# Changing a minibinder against a RelE/StbE toxin

The target is a type II toxin-antitoxin system mRNA interferase toxin, RelE/StbE family, from Candidatus Shapirobacteria.

Target sequence: MFTLNPSPKFVRQLAKLTKKNNLLKDCISVVLKTMRNDPFFESLKTRKVLITDRSYWSSRVSGDLRIIWNFNQNQIKIINLYNIGGHTGQNKVYK

Starting binder: DEEEKLKEAKDEIFAFLLFMFYVDEKLQDKVSKKDIKAIKTVEEAEKKYEEVRDMYFEIQEKEQEEEEEEEEEEQ

The two are predicted to dock like this:
């Protein structure tokens, strides 16, 4: 099981996205718990992405919402969560 | 300026609480929201944030260690 290490940006975006969307709250809780067990689980559709010259993993939450993450370089069982958001129109997670 | 900085510092704590509760609902009773609302200085808020963050990681690491021990015993 992995420990999730969220950045300040991740937690701010999470709070913003879920403020008035209870269905999204359930989806996010399930996805975060799934990532703790296996971040490559099939339902997450995890794939590599390149953002501004850096490689990240991208996992699906719902619709066009993604979580951008990598493994922690210093500790094997830690996942660094960098961002959460969509990519339609203004693509905050990929740009 | 200082009032706005205090609000932002408290908002960071609440955002982290929200994340923490999505990961593990059992944590919702371990942090007093009233205590956070009563914080009056940015220094207190920053200290509280680190306390909550440290508690979260400590609990998560203990759960990880316990799970690994159980798997070894079952093999």

All structures here are modeled and all binding effects predicted; none is measured.

## Step 1: Tyr22 to Glu, Val23 to Met, Gln64 to Val

True or false: with these changes, the binder is predicted to bind less well than the baseline, the best design so far?

Result: True, far less well; the start remains the baseline. In binder helix 1, Tyr22 lies against target Leu14, Thr18, Lys25, Ile28 and Ser29, whereas Glu reaches only Ser29. In helix 4, Val64 gives up a hydrogen bond to the target's Met1 backbone. Met23 adds packing on target Leu4, Leu32 and Arg36, apparently too little to compensate.

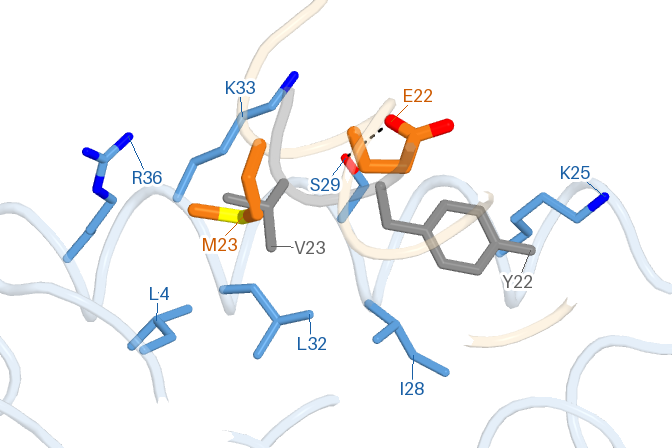
Tyr22 to Glu and Val23 to Met near target Leu4, Ser29 and Leu32, with old side chains gray, new ones orange and target residues blue. Dashes in these pictures mark polar contacts in a single prediction; only those that persist from model to model count as bonds in the text.

## Step 2: Tyr22 to Gln, Tyr56 to Phe, Glu63 to Trp

Could you help me understand how these changes affect predicted recognition of the target?

Result: Recognition looks essentially the same, so the baseline stays. Gln22 retains target Lys25 and Ser29. In helix 4, Phe56 lacks the hydroxyl that bonds to the target's Leu4 backbone, but binder Gln60 takes up that bond, possibly compensating. Trp63 replaces a salt bridge to target Arg36 with packing.

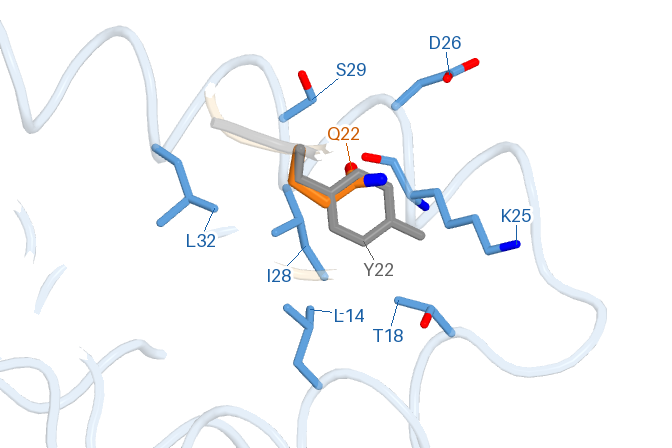
Tyr22 to Gln near target Leu14, Lys25 and Ser29.

## Step 3: Glu25 to Trp, Glu67 to Tyr

How would you characterise the predicted effect on binding?

Result: Neutral, and neither change is kept. Trp25, in helix 2, loses the salt bridge to target Lys33. Tyr67, in helix 4, still rests on target Met1 but no longer bonds to its backbone. Both polar links appear dispensable.

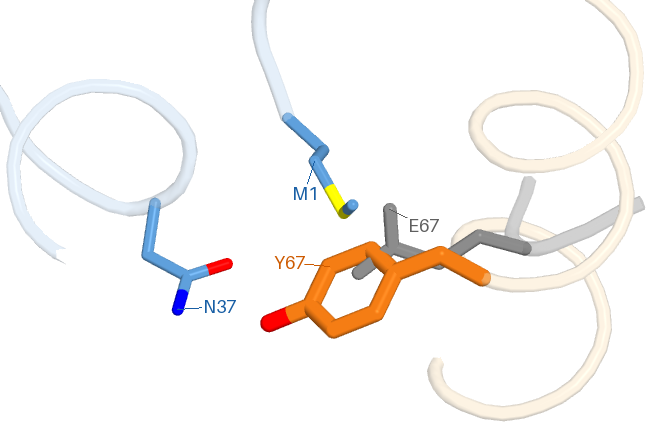
Glu67 to Tyr near target Met1 and Asn37.

## Step 4: Glu12 to Lys, Phe16 to Leu, Glu25 to Ile

True or false: this variant is predicted to bind less well than the baseline?

Result: True, and it is discarded. Lys12, in helix 1, puts a positive charge where Glu pairs with target Arg12. Leu16 only grazes target Pro6, on which Phe rests. Ile25 drops the bridge to target Lys33, but binder Asp24 takes over, leaving the charge reversal a likely cause.

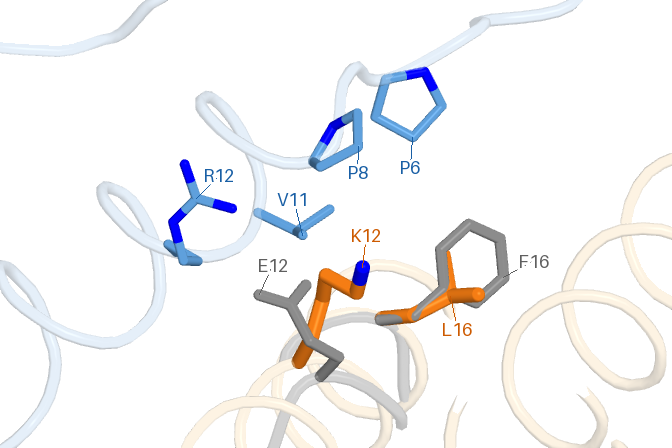
Glu12 to Lys and Phe16 to Leu near target Pro6, Val11 and Arg12.

## Step 5: Phe19 to Thr, Phe57 to Tyr, Glu61 to Gln

What happens to predicted recognition?

Result: It suffers greatly, and the baseline stays. Phe19, in helix 1, fills a hydrophobic patch formed by target Leu4, Pro6, Phe10, Val11, Leu14, Leu32 and Leu81. Small, polar Thr reaches only Phe10 and Leu32, probably the main loss. In helix 4, Tyr57 trades packing on target Thr3 and Asn5 for a hydrogen bond to Asn5, while Gln61 makes no lasting contact.

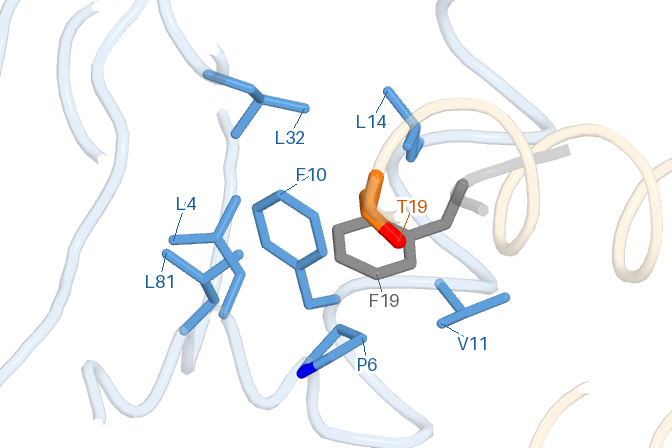
Phe19 to Thr amid target Leu4, Phe10, Leu14 and Leu32.

## Step 6: Tyr56 to Pro, Glu63 to Arg

How would you describe this pair's predicted effect on binding?

Result: Strongly unfavourable, and neither is kept. The complex cannot be modeled reliably, so new contacts offer no explanation. Proline may distort helix 4 and cannot supply Tyr56's bond to target Leu4. Arg63 could repel target Arg36, which Glu attracts.

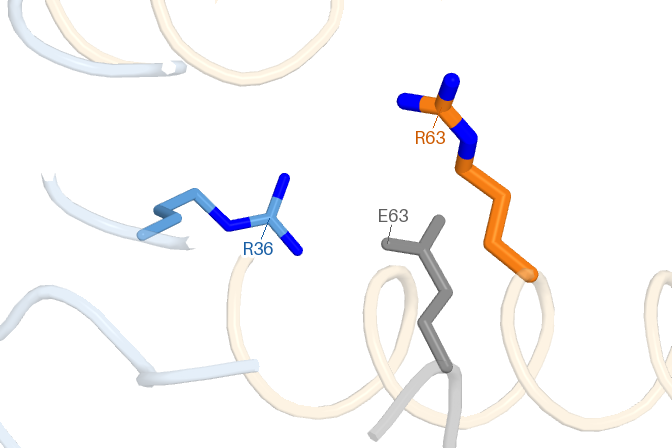
Glu63 to Arg with target Arg36.

## Step 7: Glu12 to Tyr, Phe19 to Trp

True or false: the binder is now expected to bind less well than the baseline?

Result: True, by a wide margin, so the baseline stays. Again the model finds no dependable binding arrangement. Trp may be too bulky for the patch that holds Phe19, and neutral Tyr12 cannot form a salt bridge with target Arg12.

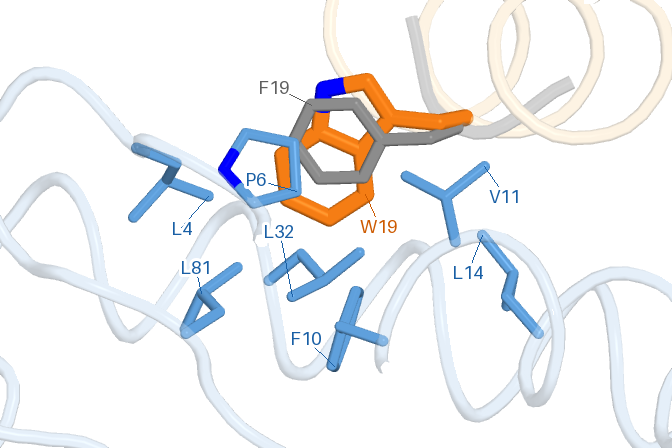
Phe19 to Trp with target Pro6, Phe10, Leu14 and Leu81.

## Step 8: Glu61 to Leu, Glu67 to Ala, Glu68 to Asp

Can you explain the effect on predicted recognition?

Result: Recognition improves, and this becomes the baseline. All three lie in helix 4. Leu61 packs on target Thr3, which Glu only brushes. Ala67 surrenders its bond to the target's Met1 backbone, but Asp68 forms one while keeping the salt bridge to target Lys77. Binder Gln64 switches its bond from the target's Met1 backbone to that of Thr3. Together these may seat the helix more closely.

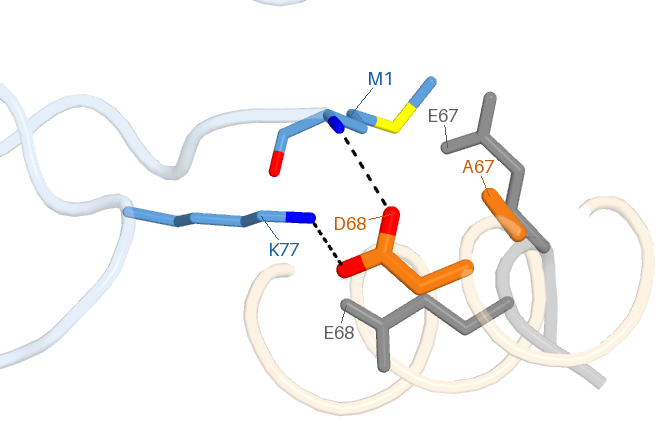
Glu68 to Asp and Glu67 to Ala near target Met1 and Lys77.

## Step 9: Phe16 to Leu, Phe57 to Met, Gln60 to Met

How would you characterise the expected effect on binding?

Result: Favourable, and all three join the baseline. Flexible Met57 preserves the packing on target Thr3 and Asn5. Met60 exchanges hydrogen bonds to target Arg36 for packing and gains a backbone hydrogen bond with target Thr3. Binder Arg53 now bonds to target Asn5. Leu16 makes little contact, as in step 4, so the gain plausibly comes from helix 4.

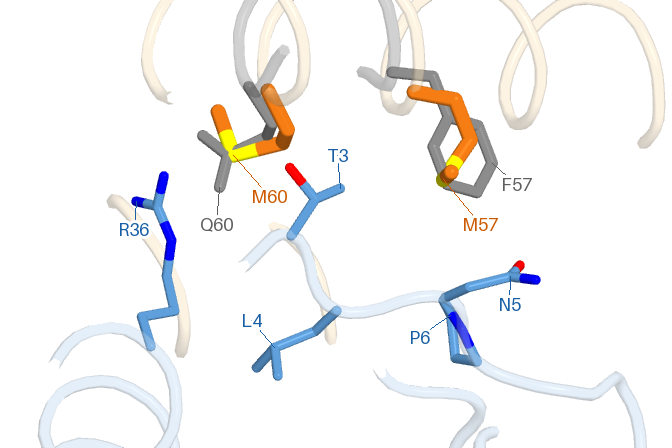
Phe57 to Met and Gln60 to Met near target Thr3, Asn5 and Arg36.

## Step 10: Glu12 to Asp, Tyr22 to Leu

True or false: predicted binding falls below the baseline's?

Result: False; it is better, and this is the new baseline. Asp12 keeps the salt bridge to target Arg12. Leu22 lets go of target Thr18 and Ile28 but holds Leu14, Lys25 and Ser29. Binder Leu18 gains packing on target Leu14 and Lys25, and binder Val23 on target Leu32. The smaller side chains may let helix 1 settle closer.

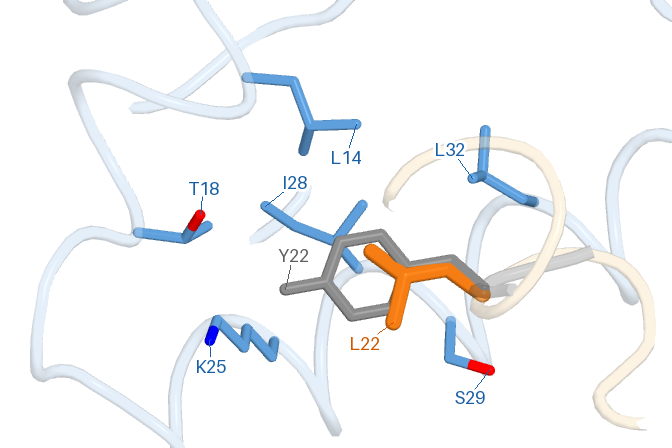
Tyr22 to Leu near target Leu14, Thr18, Lys25 and Ser29.

## Step 11: Asp12 to Phe, Phe19 to Leu, Leu22 to Phe

How does modeled recognition respond?

Result: It suffers badly, and the baseline stands. Phe12 adds packing on target Pro8 and Val11 but loses the salt bridge. Leu19 no longer reaches target Leu4, Val11, Leu32 or Leu81, suggesting that hydrophobicity without the right shape is insufficient. Phe22 gains target Ile28 and Leu32 but leaves Leu14.

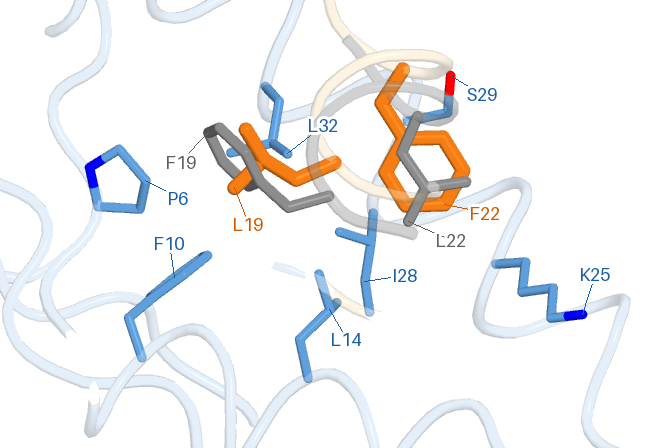
Phe19 to Leu and Leu22 to Phe near target Phe10, Leu14 and Leu32.

## Step 12: Ile36 to Val, Glu66 to Lys

How would you sum up the predicted effect on binding?

Result: Neutral, and the baseline stays. Neither binder position, in helices 3 and 4 respectively, touches the target consistently before or after. Binder Asp68 loses its bond to the target's Met1 backbone at no evident cost.

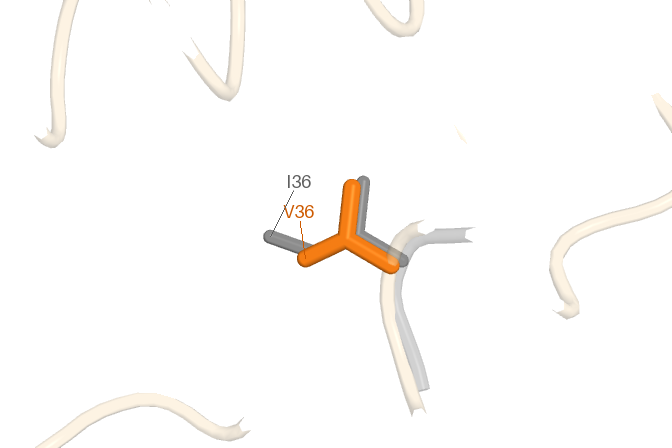
Ile36 to Val, with no target residue near enough to draw.

## Step 13: Leu22 to His, Met57 to Ser, Met60 to Gln

True or false: this design is predicted to trail the baseline in binding?

Result: True, and by a lot; it is dropped. His22 hydrogen-bonds to target Lys25 and Ser29, but binder Leu18 loses packing on target Leu14 and Lys25. Short Ser57 leaves target Thr3 and Asn5, and binder Arg53's bond to Asn5 disappears. Gln60 regains a bond to target Arg36. The added hydrogen bonds seem not to repay the lost packing.

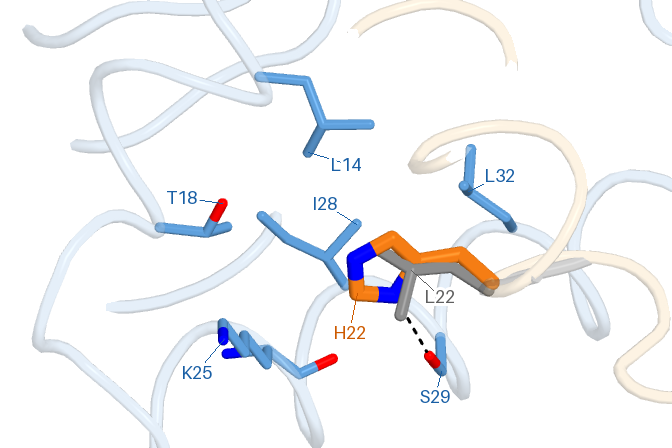
Leu22 to His near target Leu14, Lys25, Ser29 and Leu32.

## Step 14: Leu16 to Pro, Arg53 to Met, Leu61 to Phe

Could you walk me through the effect on predicted recognition?

Result: Recognition suffers severely, and the baseline holds. Position 16 has little target contact either way, but proline may bend helix 1, which would fit binder Asp12 losing target Arg12. Met53 swaps the bond to target Asn5 for packing on Pro6. Phe61, like Leu, contacts target Thr3 and Ile78.

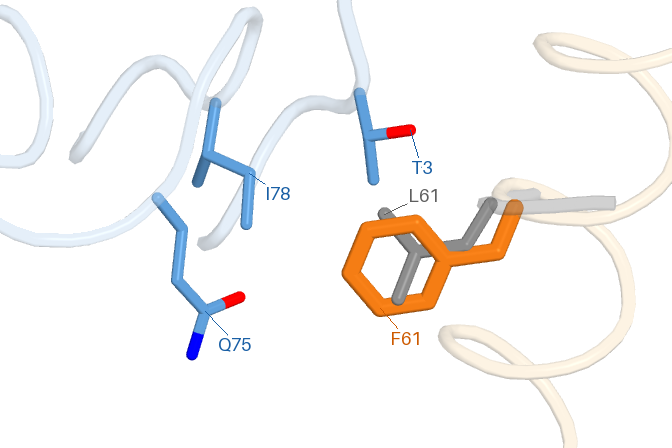
Leu61 to Phe near target Thr3, Gln75 and Ile78.

## Step 15: Asp12 to Asn, Leu18 to Gln, Gln64 to Glu

How would you characterise the computed effect on binding?

Result: Unfavourable, so none is kept. Uncharged Asn12 touches target Arg12 without a salt bridge. Gln18 trades packing on target Leu14, Ala15 and Lys25 for a bond to Thr18. Glu64 still bonds to target Thr3 but loses the link to its backbone, perhaps for lack of Gln's amide donor. Binder Met60 and Glu63 also lose target Arg36.

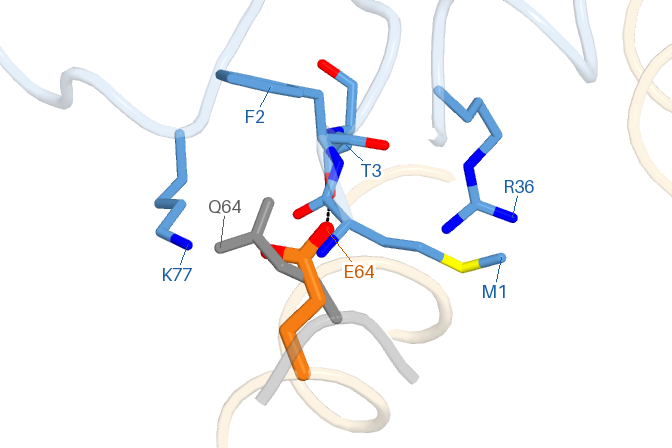
Gln64 to Glu near target Met1, Thr3 and Lys77.

## Step 16: Arg53 to Phe, Tyr56 to Arg, Leu61 to Phe

True or false: the binder is predicted to hold the target less well than the baseline does?

Result: True, much less well; the baseline stays. Phe53 rests on target Pro6 and cannot bond to Asn5. Arg56 keeps the bond to the target's Leu4 backbone but shifts its packing from Leu4 to Pro6. Phe61 loses target Ile78 and only skims Thr3. Helix 4 may fit this strand less well, though no single change can be blamed.

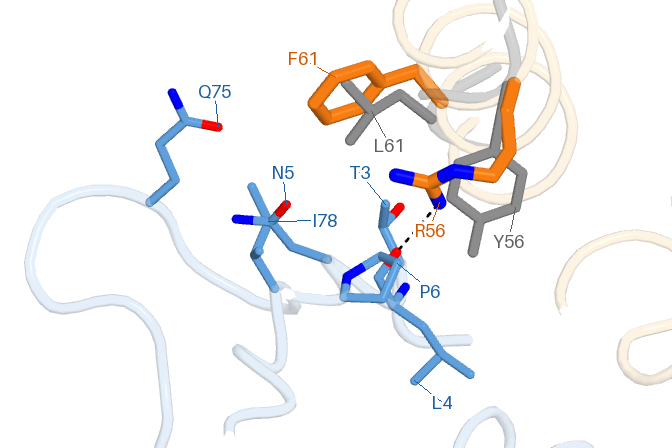
Tyr56 to Arg and Leu61 to Phe near target Thr3, Leu4, Pro6 and Ile78.

## What this target wants from a binder

The best design combines steps 8, 9 and 10 and is predicted to bind far better than the start, with a confidently modeled interface.

Final binder: DEEEKLKEAKDDIFALLLFMFLVDEKLQDKVSKKDIKAIKTVEEAEKKYEEVRDMYMEIMLKEQEEADEEEEEEQ

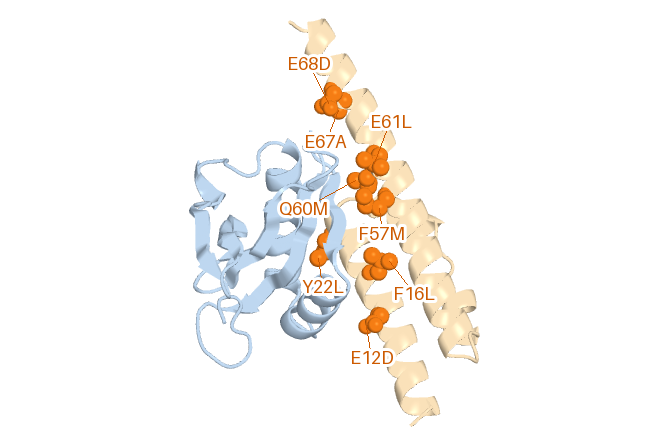
The whole final complex, target pale blue and binder pale orange, with side chains that differ from the start as orange spheres.

Every step combines changes, so individual preferences are inferences. On binder helix 1, the predictions favor Phe19 in the target's hydrophobic patch, flanked by Leu18 and Leu22 against target Leu14 and Lys25. They also favor an acidic side chain at position 12, facing target Arg12.

On helix 4, they favor nonpolar Met57, Met60 and Leu61 along target Thr3, Asn5, Arg36 and Ile78. Around these, binder Arg53, Tyr56 and Gln64 hydrogen-bond to the target's first strand, while Glu63 and Asp68 pair with target Arg36 and Lys77. Binder positions 25, 36, 66 and 67 look tolerant.

The predictions argue against replacing Phe19 with a smaller or larger side chain, removing the negative charge at position 12, shrinking position 57 to Ser, placing positive charges opposite the target's arginines, or putting proline within either contact helix.